Engineer: The site on this carbohydrate-binding domain-containing protein from Bacillota mixes leucines and tyrosines with amides and acids. How does a nanobody cover the greasy parts while satisfying the polar groups beside them?

The target: MKITGGTYNVGSTLDAFEANDSISISDGSFNITTNKDGFHCENDEAEGTITITGGTFTINGASDGIQVCALLQIDGGDFNITAAEGLEATYILINDGNITINASDDGINASTKTNAYETAIEINGGYLNVAVGQGDTDALDANGSIYVNGGTINVTAQMSSFDYDGKAEFNGGTIIINGQEVTEIPQSMMGGGMRGGMGGGRRGY

The starting nanobody: EVQLVESGGGVVQPGGSLRLSCVASRIDVSLTANAWYRQTPGNQRDWLATIIRSGSTTYADSVKGRFTVSRDNAKNTVYLQMNSLRPEDTALYYCRDFGGQYWGQGTLVTVSS

Predicted starting complex, target first:
């Protein structure tokens, strides 16, 4: 599926946009209300990707805003997502964009669906506002690693801001958690295995 | 200052090949994703290819199967191998490093008979 522009107003009880191979979006205006996924790619091969380089996206009521088996790549666009989970893929690559997520469960969730990619969240740029609801929810959740190399990540989370099973690396950018700028990604109780208090000023590895 | 310097552009006949290079200084291209874009007159820059930190690659449909992005971390250099070139590939080609949102100055590719 390839979309290069247009205006889409979709109301659905099922996935609003679904492909069995891949989805590529370079521009367009999307206003989606759905009970399932805003965008869904079911292909679990390395080519099972959603690639978004531009456009304006408003997604409401969704189970997942955007769900991909292998790779979700966002290189630009304006996103306003209200869903149970904002973004879900094996590898989530955010290179640029203005992304607002209000999730009742996980904001950004890297979950292993294929072995074609590492299970990870990689943020290289953009402006991310991620708010999650009460309970056992994570703003950024990875069954693998989290890499932050640039951009601004503004998290609102009552219980957990970052949860990861592998590495956390903070090489650049700005992370704000509940109004406080941090100098390292918070230690994960499930990953890393770190004991004691936080090491102030230390970057993640 | 951080610099990305593209080279390898030129004039080529349809069906020909070119290899573009993007040499980075004062940043490490291996830590982030790098991409190639192109710009035709009167249009915005179009994304072509991305290489992520692990070395995996993604491509725009218009170039998939014809273009290959690669990276030599030891030389701090990103490449674009362009095969089976068409007149519509005529453009100014840019490399981009996403970690600091850096752009090169561009290298011109002209495909004409």
């Amino acid at each position: 599926m390839k979309i290069t522009g247009g205006t889409y107003n979709v109301g659905s009880t099922l996935d609003a946009f679904e492909a069995n191979d891949s989805i590529s979006i370079s521009d367009g205006s999307f206003n989606i209300t759905t009970n399932k996924d805003g965008f869904h790619c079911e292909n679990d091969e390395a080519e099972g990707t959603i690639t978004i380089t531009g456009g304006t996206f408003t997604i409401n009521g969704a189970s997942d805003g955007i769900q991909v088996c292998a790779l979700l790549q966002i290189d630009g666009g304006d996103f306003n997502i209200t869903a149970a989970e904002g973004l879900e893929a094996t590898y989530i690559l955010i290179n640029d964009g203005n992304i607002t997520i209000n999730a009742s469960d996980d904001g950004i969730n890297a979950s292993t669906k294929t072995n074609a990619y590492e299970t990870a969240i990689e943020i290289n740029g953009g402006y991310l506002n991620v708010a999650v609801g009460q309970g056992d929810t994570d703003a950024l959740d990875a069954n693998g690693s989290i890499y932050v190399n640039g951009g601004t990540i503004n998290v609102t989370a009552q219980m957990s801001s970052f949860d990861y099973d592998g590495k956390a690396e903070f090489n650049g950018g700005t992370i704000i958690i509940n109004g406080q700028e941090v100098t390292e990604i918070p230690q994960s109780m499930m990953g890393g295995g770190m004991r004691g208090g936080m090491g102030g000023g230390r970057r993640g590895y | 200052e951080v610099q990305l310097v593209e080279s390898g552009g030129g004039v080529v006949q349809p069906g020909g090949s070119l290899r573009l290079s993007c040499v980075a200084s004062r940043i490490d291209v291996s830590l982030t994703a790098n991409a190639w874009y192109r710009q035709t007159p009167g249009n915005q820059r179009d994304w072509l290819a991305t290489i992520i930190r692990s070395g995996s690659t993604t491509y725009a449909d218009s170039v998939k199967g014809r273009f290959t992005v690669s990276r030599d971390n030891a030389k701090n250099t990103v490449y674009l191998q362009m095969n089976s070139l068409r007149p519509e590939d005529t453009a100014l080609y840019y490399c981009r490093d996403f970690g600091g949102q850096y752009w090169g100055q561009g290298t011109l590719v002209t495909v004409s008979s």

Analyst: Every structure and outcome here is a computed prediction, with nothing measured. Numbering is sequential along each chain, without antibody conventions. Initially, the binder's CDR2 meets target Gln73, Tyr91, Leu93, Tyr117 and Glu169, while CDR1 and CDR3 reach a patch of asparagines.

Engineer: What do binder mutations S56Y and R96F do?

Analyst: Predicted affinity decreases sharply. Ser56 in CDR2 rests against target Tyr117, and Arg96 in CDR3 forms a salt bridge with target Asp96. With aromatics at both positions, the variant has no reliable placement, and either could be responsible.

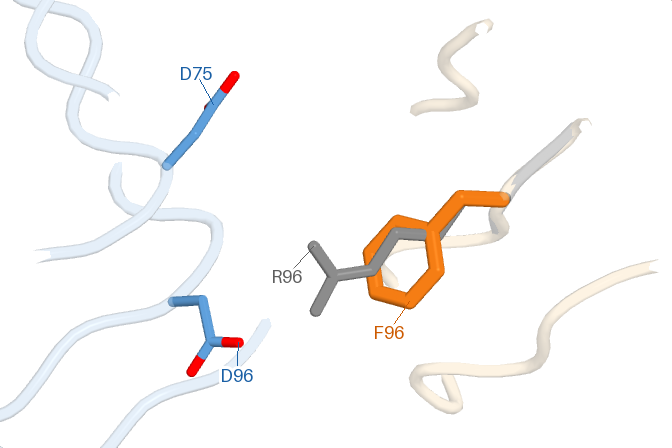
R96F overlaid on the earlier pose near target Asp75 and Asp96, with the old side chain gray, the new orange and target residues blue. Each close-up shows one of several predicted models, with close polar atoms joined by dashes; the discussion ignores those that don't recur across predictions.

Engineer: And R96Q with Q101H, both in CDR3?

Analyst: The calculation disfavors them, leaving the binding mode uncertain. Glutamine cannot supply Arg96's charge, and histidine may not reproduce Gln101's hydrogen bond to the backbone of target Asn95.

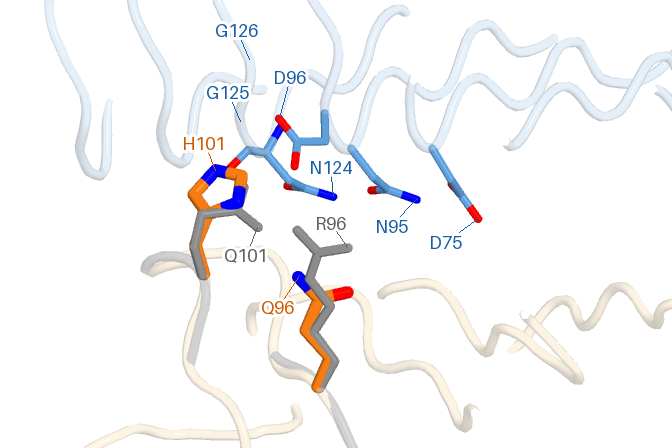
R96Q and Q101H overlaid on the earlier pose near target Asn95 and Asp96.

Engineer: What about T32Y with T58N?

Analyst: This variant is inferior by the score. In the incumbent, CDR1's Thr32 lies against target Asn124 and Asn149, and CDR2's Thr58 hydrogen-bonds to target Gln73. No dependable pose emerges, so crowding by tyrosine is only a possibility.

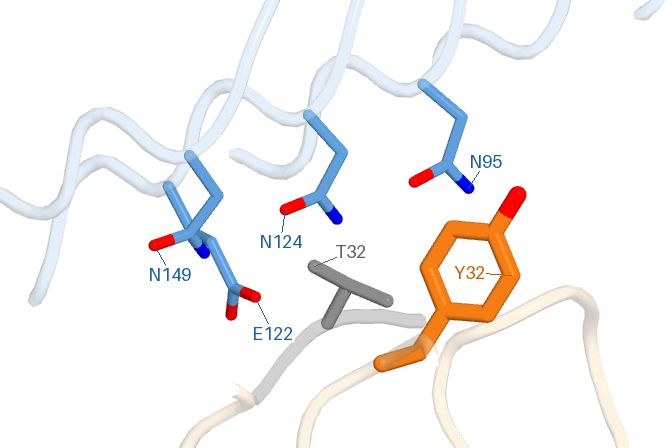
T32Y beside target Asn124 and Asn149.

Engineer: Suppose CDR1 takes L31R and T32A.

Analyst: The predicted effect is positive, making this the incumbent. Arg31 lies against target Asn171, replacing Leu31's backbone hydrogen bond to target Asn149. Ala32 only grazes target Glu122, Asn124 and Asn149. The smaller residue may let the loop settle differently, though neither mutation is isolated. The gain comes despite losing Arg96's salt bridge and the contacts of binder Trp47 and Ile52 with target Thr53 and Leu93, respectively.

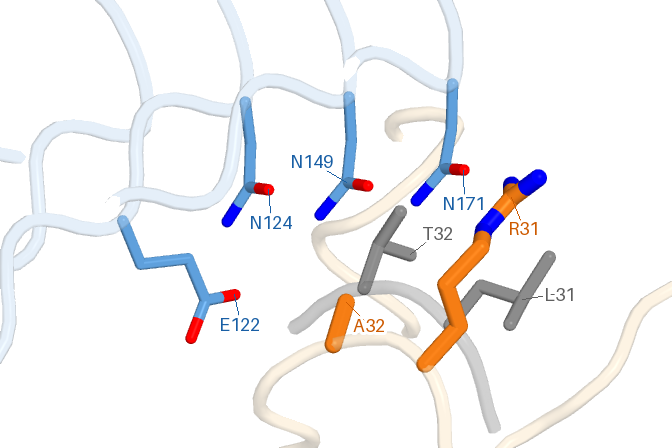
L31R and T32A among target Glu122, Asn124, Asn149 and Asn171.

Engineer: From there, how do A33L and Q101S fare?

Analyst: They are strongly disfavored by the calculation. CDR1's Ala33 touches target Leu93 while its backbone hydrogen-bonds to target Glu122. Leucine may overfill that space, and serine may fall short of Gln101's backbone partner, but the new geometry is unresolved.

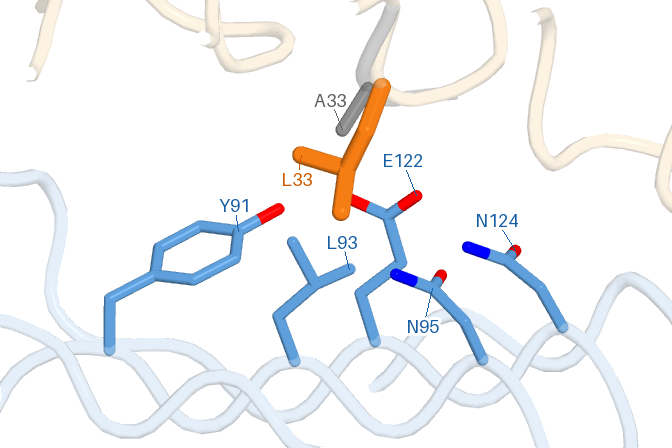
A33L overlaid on the earlier pose near target Leu93 and Glu122.

Engineer: What happens with R31H and T57M?

Analyst: Predicted affinity decreases. His31 recovers the backbone hydrogen bond to target Asn149 but gives up target Asn171, perhaps for lack of arginine's reach. In CDR2, Met57 merely brushes target Tyr117, as threonine does.

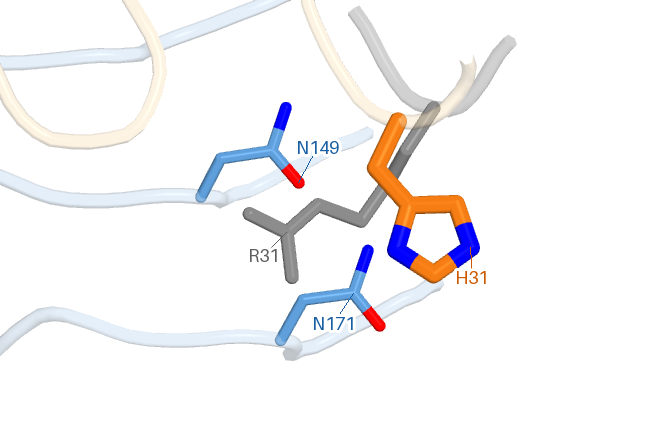
R31H near target Asn149 and Asn171.

Engineer: And A32L with T58I?

Analyst: The predicted effect is strongly negative, with no trustworthy pose. Leucine brings greasy bulk to the polar spot that Ala32 skims, a plausible mismatch. Isoleucine would seem to suit target Leu71, which Thr58 now touches, but its own effect is unknown.

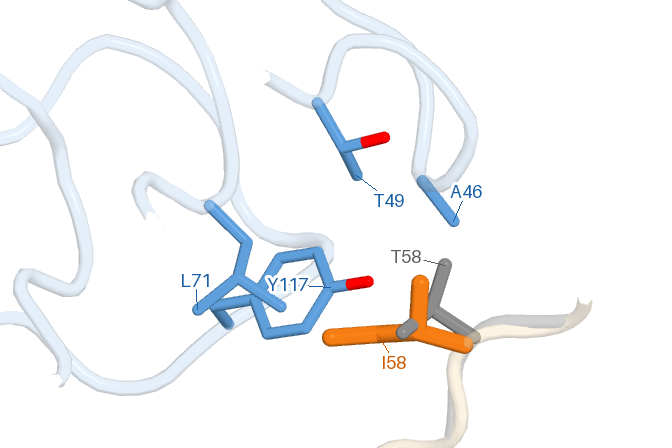
T58I overlaid on the earlier pose near target Thr49, Leu71 and Tyr117.

Engineer: How about R31N with T50M?

Analyst: By the score, the pair is far inferior. CDR2's Thr50 hydrogen-bonds to target Gln73, and methionine has no hydroxyl to offer. Asn31 may also be too short for target Asn171. Both are inferences, since the variant cannot be placed reliably.

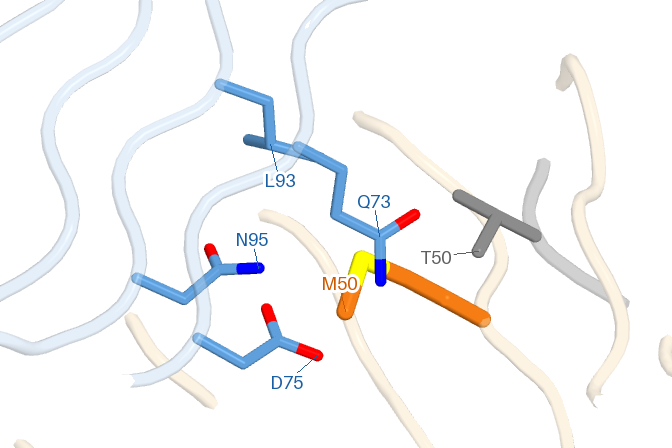
T50M near target Gln73 and Leu93.

Engineer: What if R31G accompanies G99R?

Analyst: The calculation disfavors that combination. Gly31 loses target Asn171 and only skims Asn149. In CDR3, Gly99 lightly touches target Asn124 and Asn149, whereas Arg99 lies against Asn149 and Asn171. Reaching Asn171 from another loop apparently does not suffice.

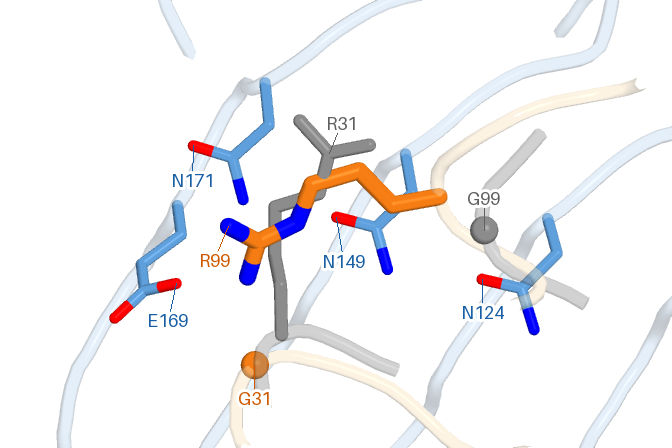
R31G and G99R near target Asn124, Asn149 and Asn171.

Engineer: What comes of I52F with Q101Y?

Analyst: Predicted affinity decreases greatly, and the arrangement becomes uncertain. CDR2's Ile52 sits against target Tyr91 and Tyr117, where a rigid ring may fit poorly. Tyr101 also removes the amide that bonds to the backbone of target Asn95.

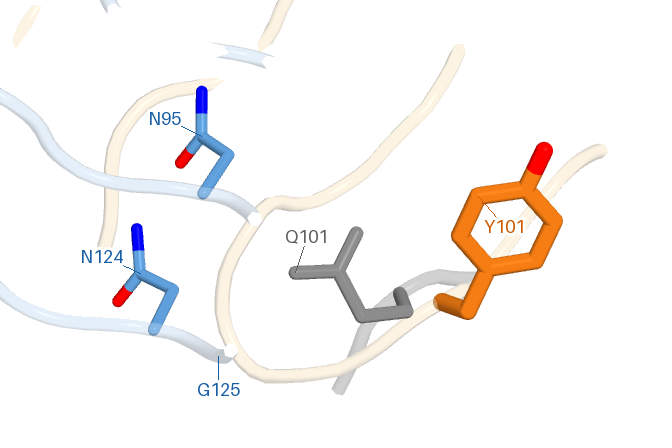
Q101Y overlaid on the earlier pose near target Asn95 and Asn124.

Engineer: And S54K with T58W in CDR2?

Analyst: The predicted effect is roughly neutral, so the incumbent stays. Lys54 lies against target Glu118, which serine only grazes. Trp58 extends beyond target Leu71 to Leu93 and Tyr117, and hydrogen-bonds to Gln73. However, binder Arg31 loses target Asn171 and Ile52 loses target Tyr117, possibly cancelling those gains.

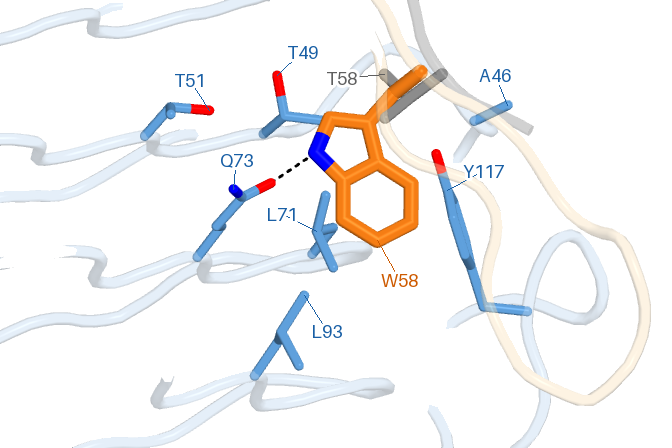
T58W among target Leu71, Gln73, Leu93 and Tyr117.

Engineer: How does A33V with S54G compare?

Analyst: It is far inferior by the score and yields no credible pose. Valine's branching may crowd Ala33's place by target Leu93 and Glu122. Gly54 removes a side chain that makes only faint contact with target Glu118, though it could also loosen CDR2.

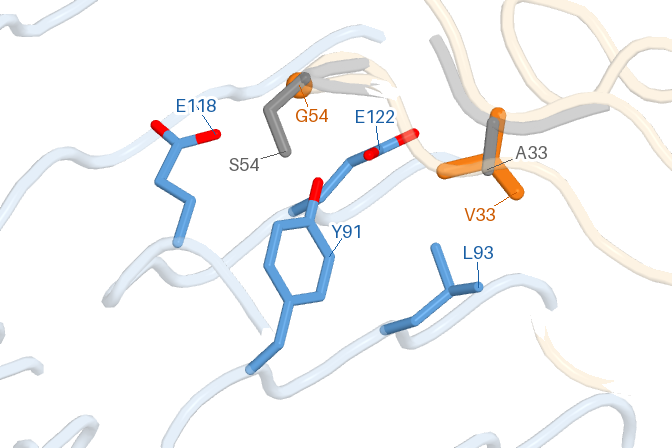
A33V and S54G overlaid on the earlier pose near target Leu93, Glu118 and Glu122.

Engineer: What about A32N with T50Y?

Analyst: The calculation strongly disfavors them, again without a settled pose. Asparagine enlarges position 32, as tyrosine and leucine do in other losing pairs. Tyr50 retains a hydroxyl, but probably holds it too far out to copy threonine's bond to target Gln73.

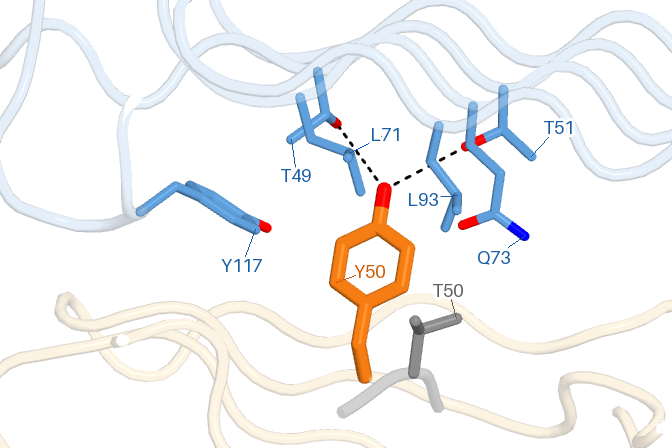
T50Y near target Leu71, Gln73 and Leu93.

Engineer: And A33S with F98Y?

Analyst: Predicted affinity increases, and this becomes the incumbent. Ser33 keeps alanine's contact with target Leu93 and backbone bond to Glu122, adding a side-chain hydrogen bond to that glutamate. CDR3's Tyr98 stays against target Asn95 and Asn124, like phenylalanine, and now hydrogen-bonds to Gln73. Binder Arg31 also gains a hydrogen bond to target Asn171. Each added hydroxyl finds a partner without disturbing existing contacts, which plausibly explains the shared gain.

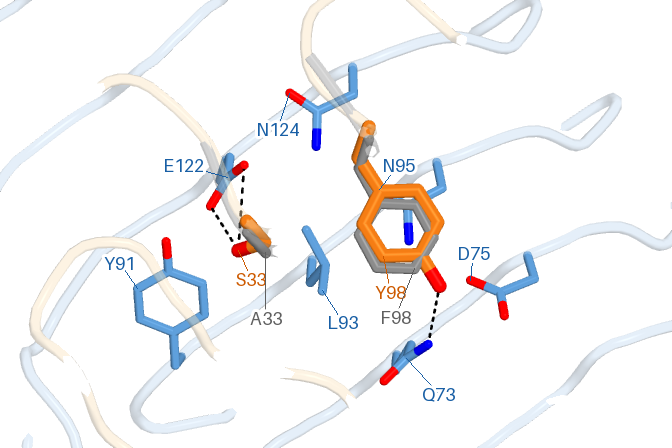
A33S and F98Y among target Gln73, Leu93, Asn95, Glu122 and Asn124.

Engineer: What do Y98L and Q101N do to that design?

Analyst: Their predicted effect is negative. Leu98 still touches target Asn95 and Asn124 but cannot hydrogen-bond to Gln73. Gln101 bonds to the backbones of both those asparagines, whereas Asn101, a methylene shorter, holds no persistent contact. The lost hydrogen bonds are the likely cost.

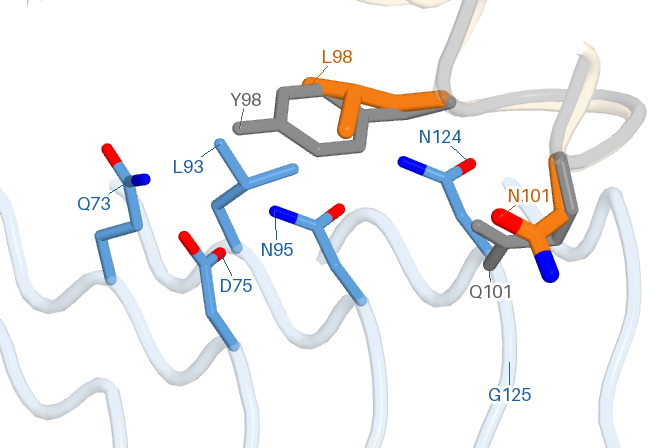
Y98L and Q101N near target Gln73, Asn95 and Asn124.

Engineer: And I52L with T58S?

Analyst: This variant is superior by the score and replaces the incumbent. Leu52 meets target Tyr91 and Tyr117, just as isoleucine does. Ser58 trades threonine's firmer contact with target Leu71 for light touches on Thr49, Leu71 and Tyr117. These contacts do not explain the gain.

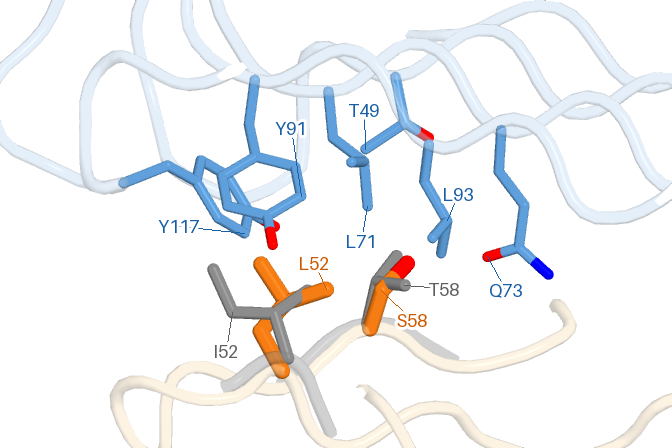
I52L and T58S near target Thr49, Leu71, Tyr91 and Tyr117.

Engineer: Which design is best overall?

Analyst: That one, carrying L31R, T32A, A33S, I52L, T58S and F98Y. It is far superior to the start by the score, and its interface is confidently predicted.

Its sequence: EVQLVESGGGVVQPGGSLRLSCVASRIDVSRASNAWYRQTPGNQRDWLATILRSGSTSYADSVKGRFTVSRDNAKNTVYLQMNSLRPEDTALYYCRDYGGQYWGQGTLVTVSS

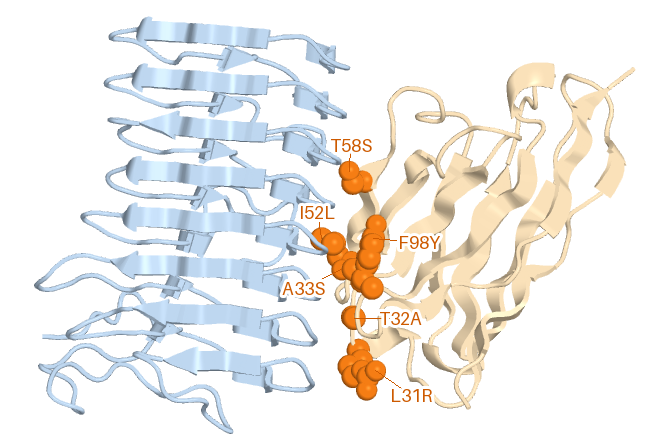
The final complex, with the target pale blue, the binder pale orange and side chains differing from the start as orange spheres.

Engineer: So what does this target want from a binder?

Analyst: The predictions favor well-placed hydrogen bonds around a modest hydrophobic patch, although paired mutations leave individual preferences tentative. Binder hydroxyls at Thr50 and Tyr98 serve target Gln73, and Ser33 serves target Glu122. Gln101 has the length to reach the backbone of target Asn95 and Asn124. Aliphatic Leu52 fits against target Tyr91 and Tyr117, while Arg53 supplies a positive charge for target Glu169.

Around these, binder Ser56 and Thr57 hydrogen-bond with the target's Ala116–Tyr117 loop. In the framework, Tyr37 bonds to target Asp75, and Trp47 covers target Thr51 and Gln73. Arginine is the favored residue at binder position 31, though its Asn171 contact is not a clear feature of the final model.

The predictions favor keeping binder positions 32 and 33 small and avoiding replacement of Thr50 or Gln101. They give no encouragement to extra bulk for its own sake: even the variant with tryptophan at 58, for all its added contact, only draws level.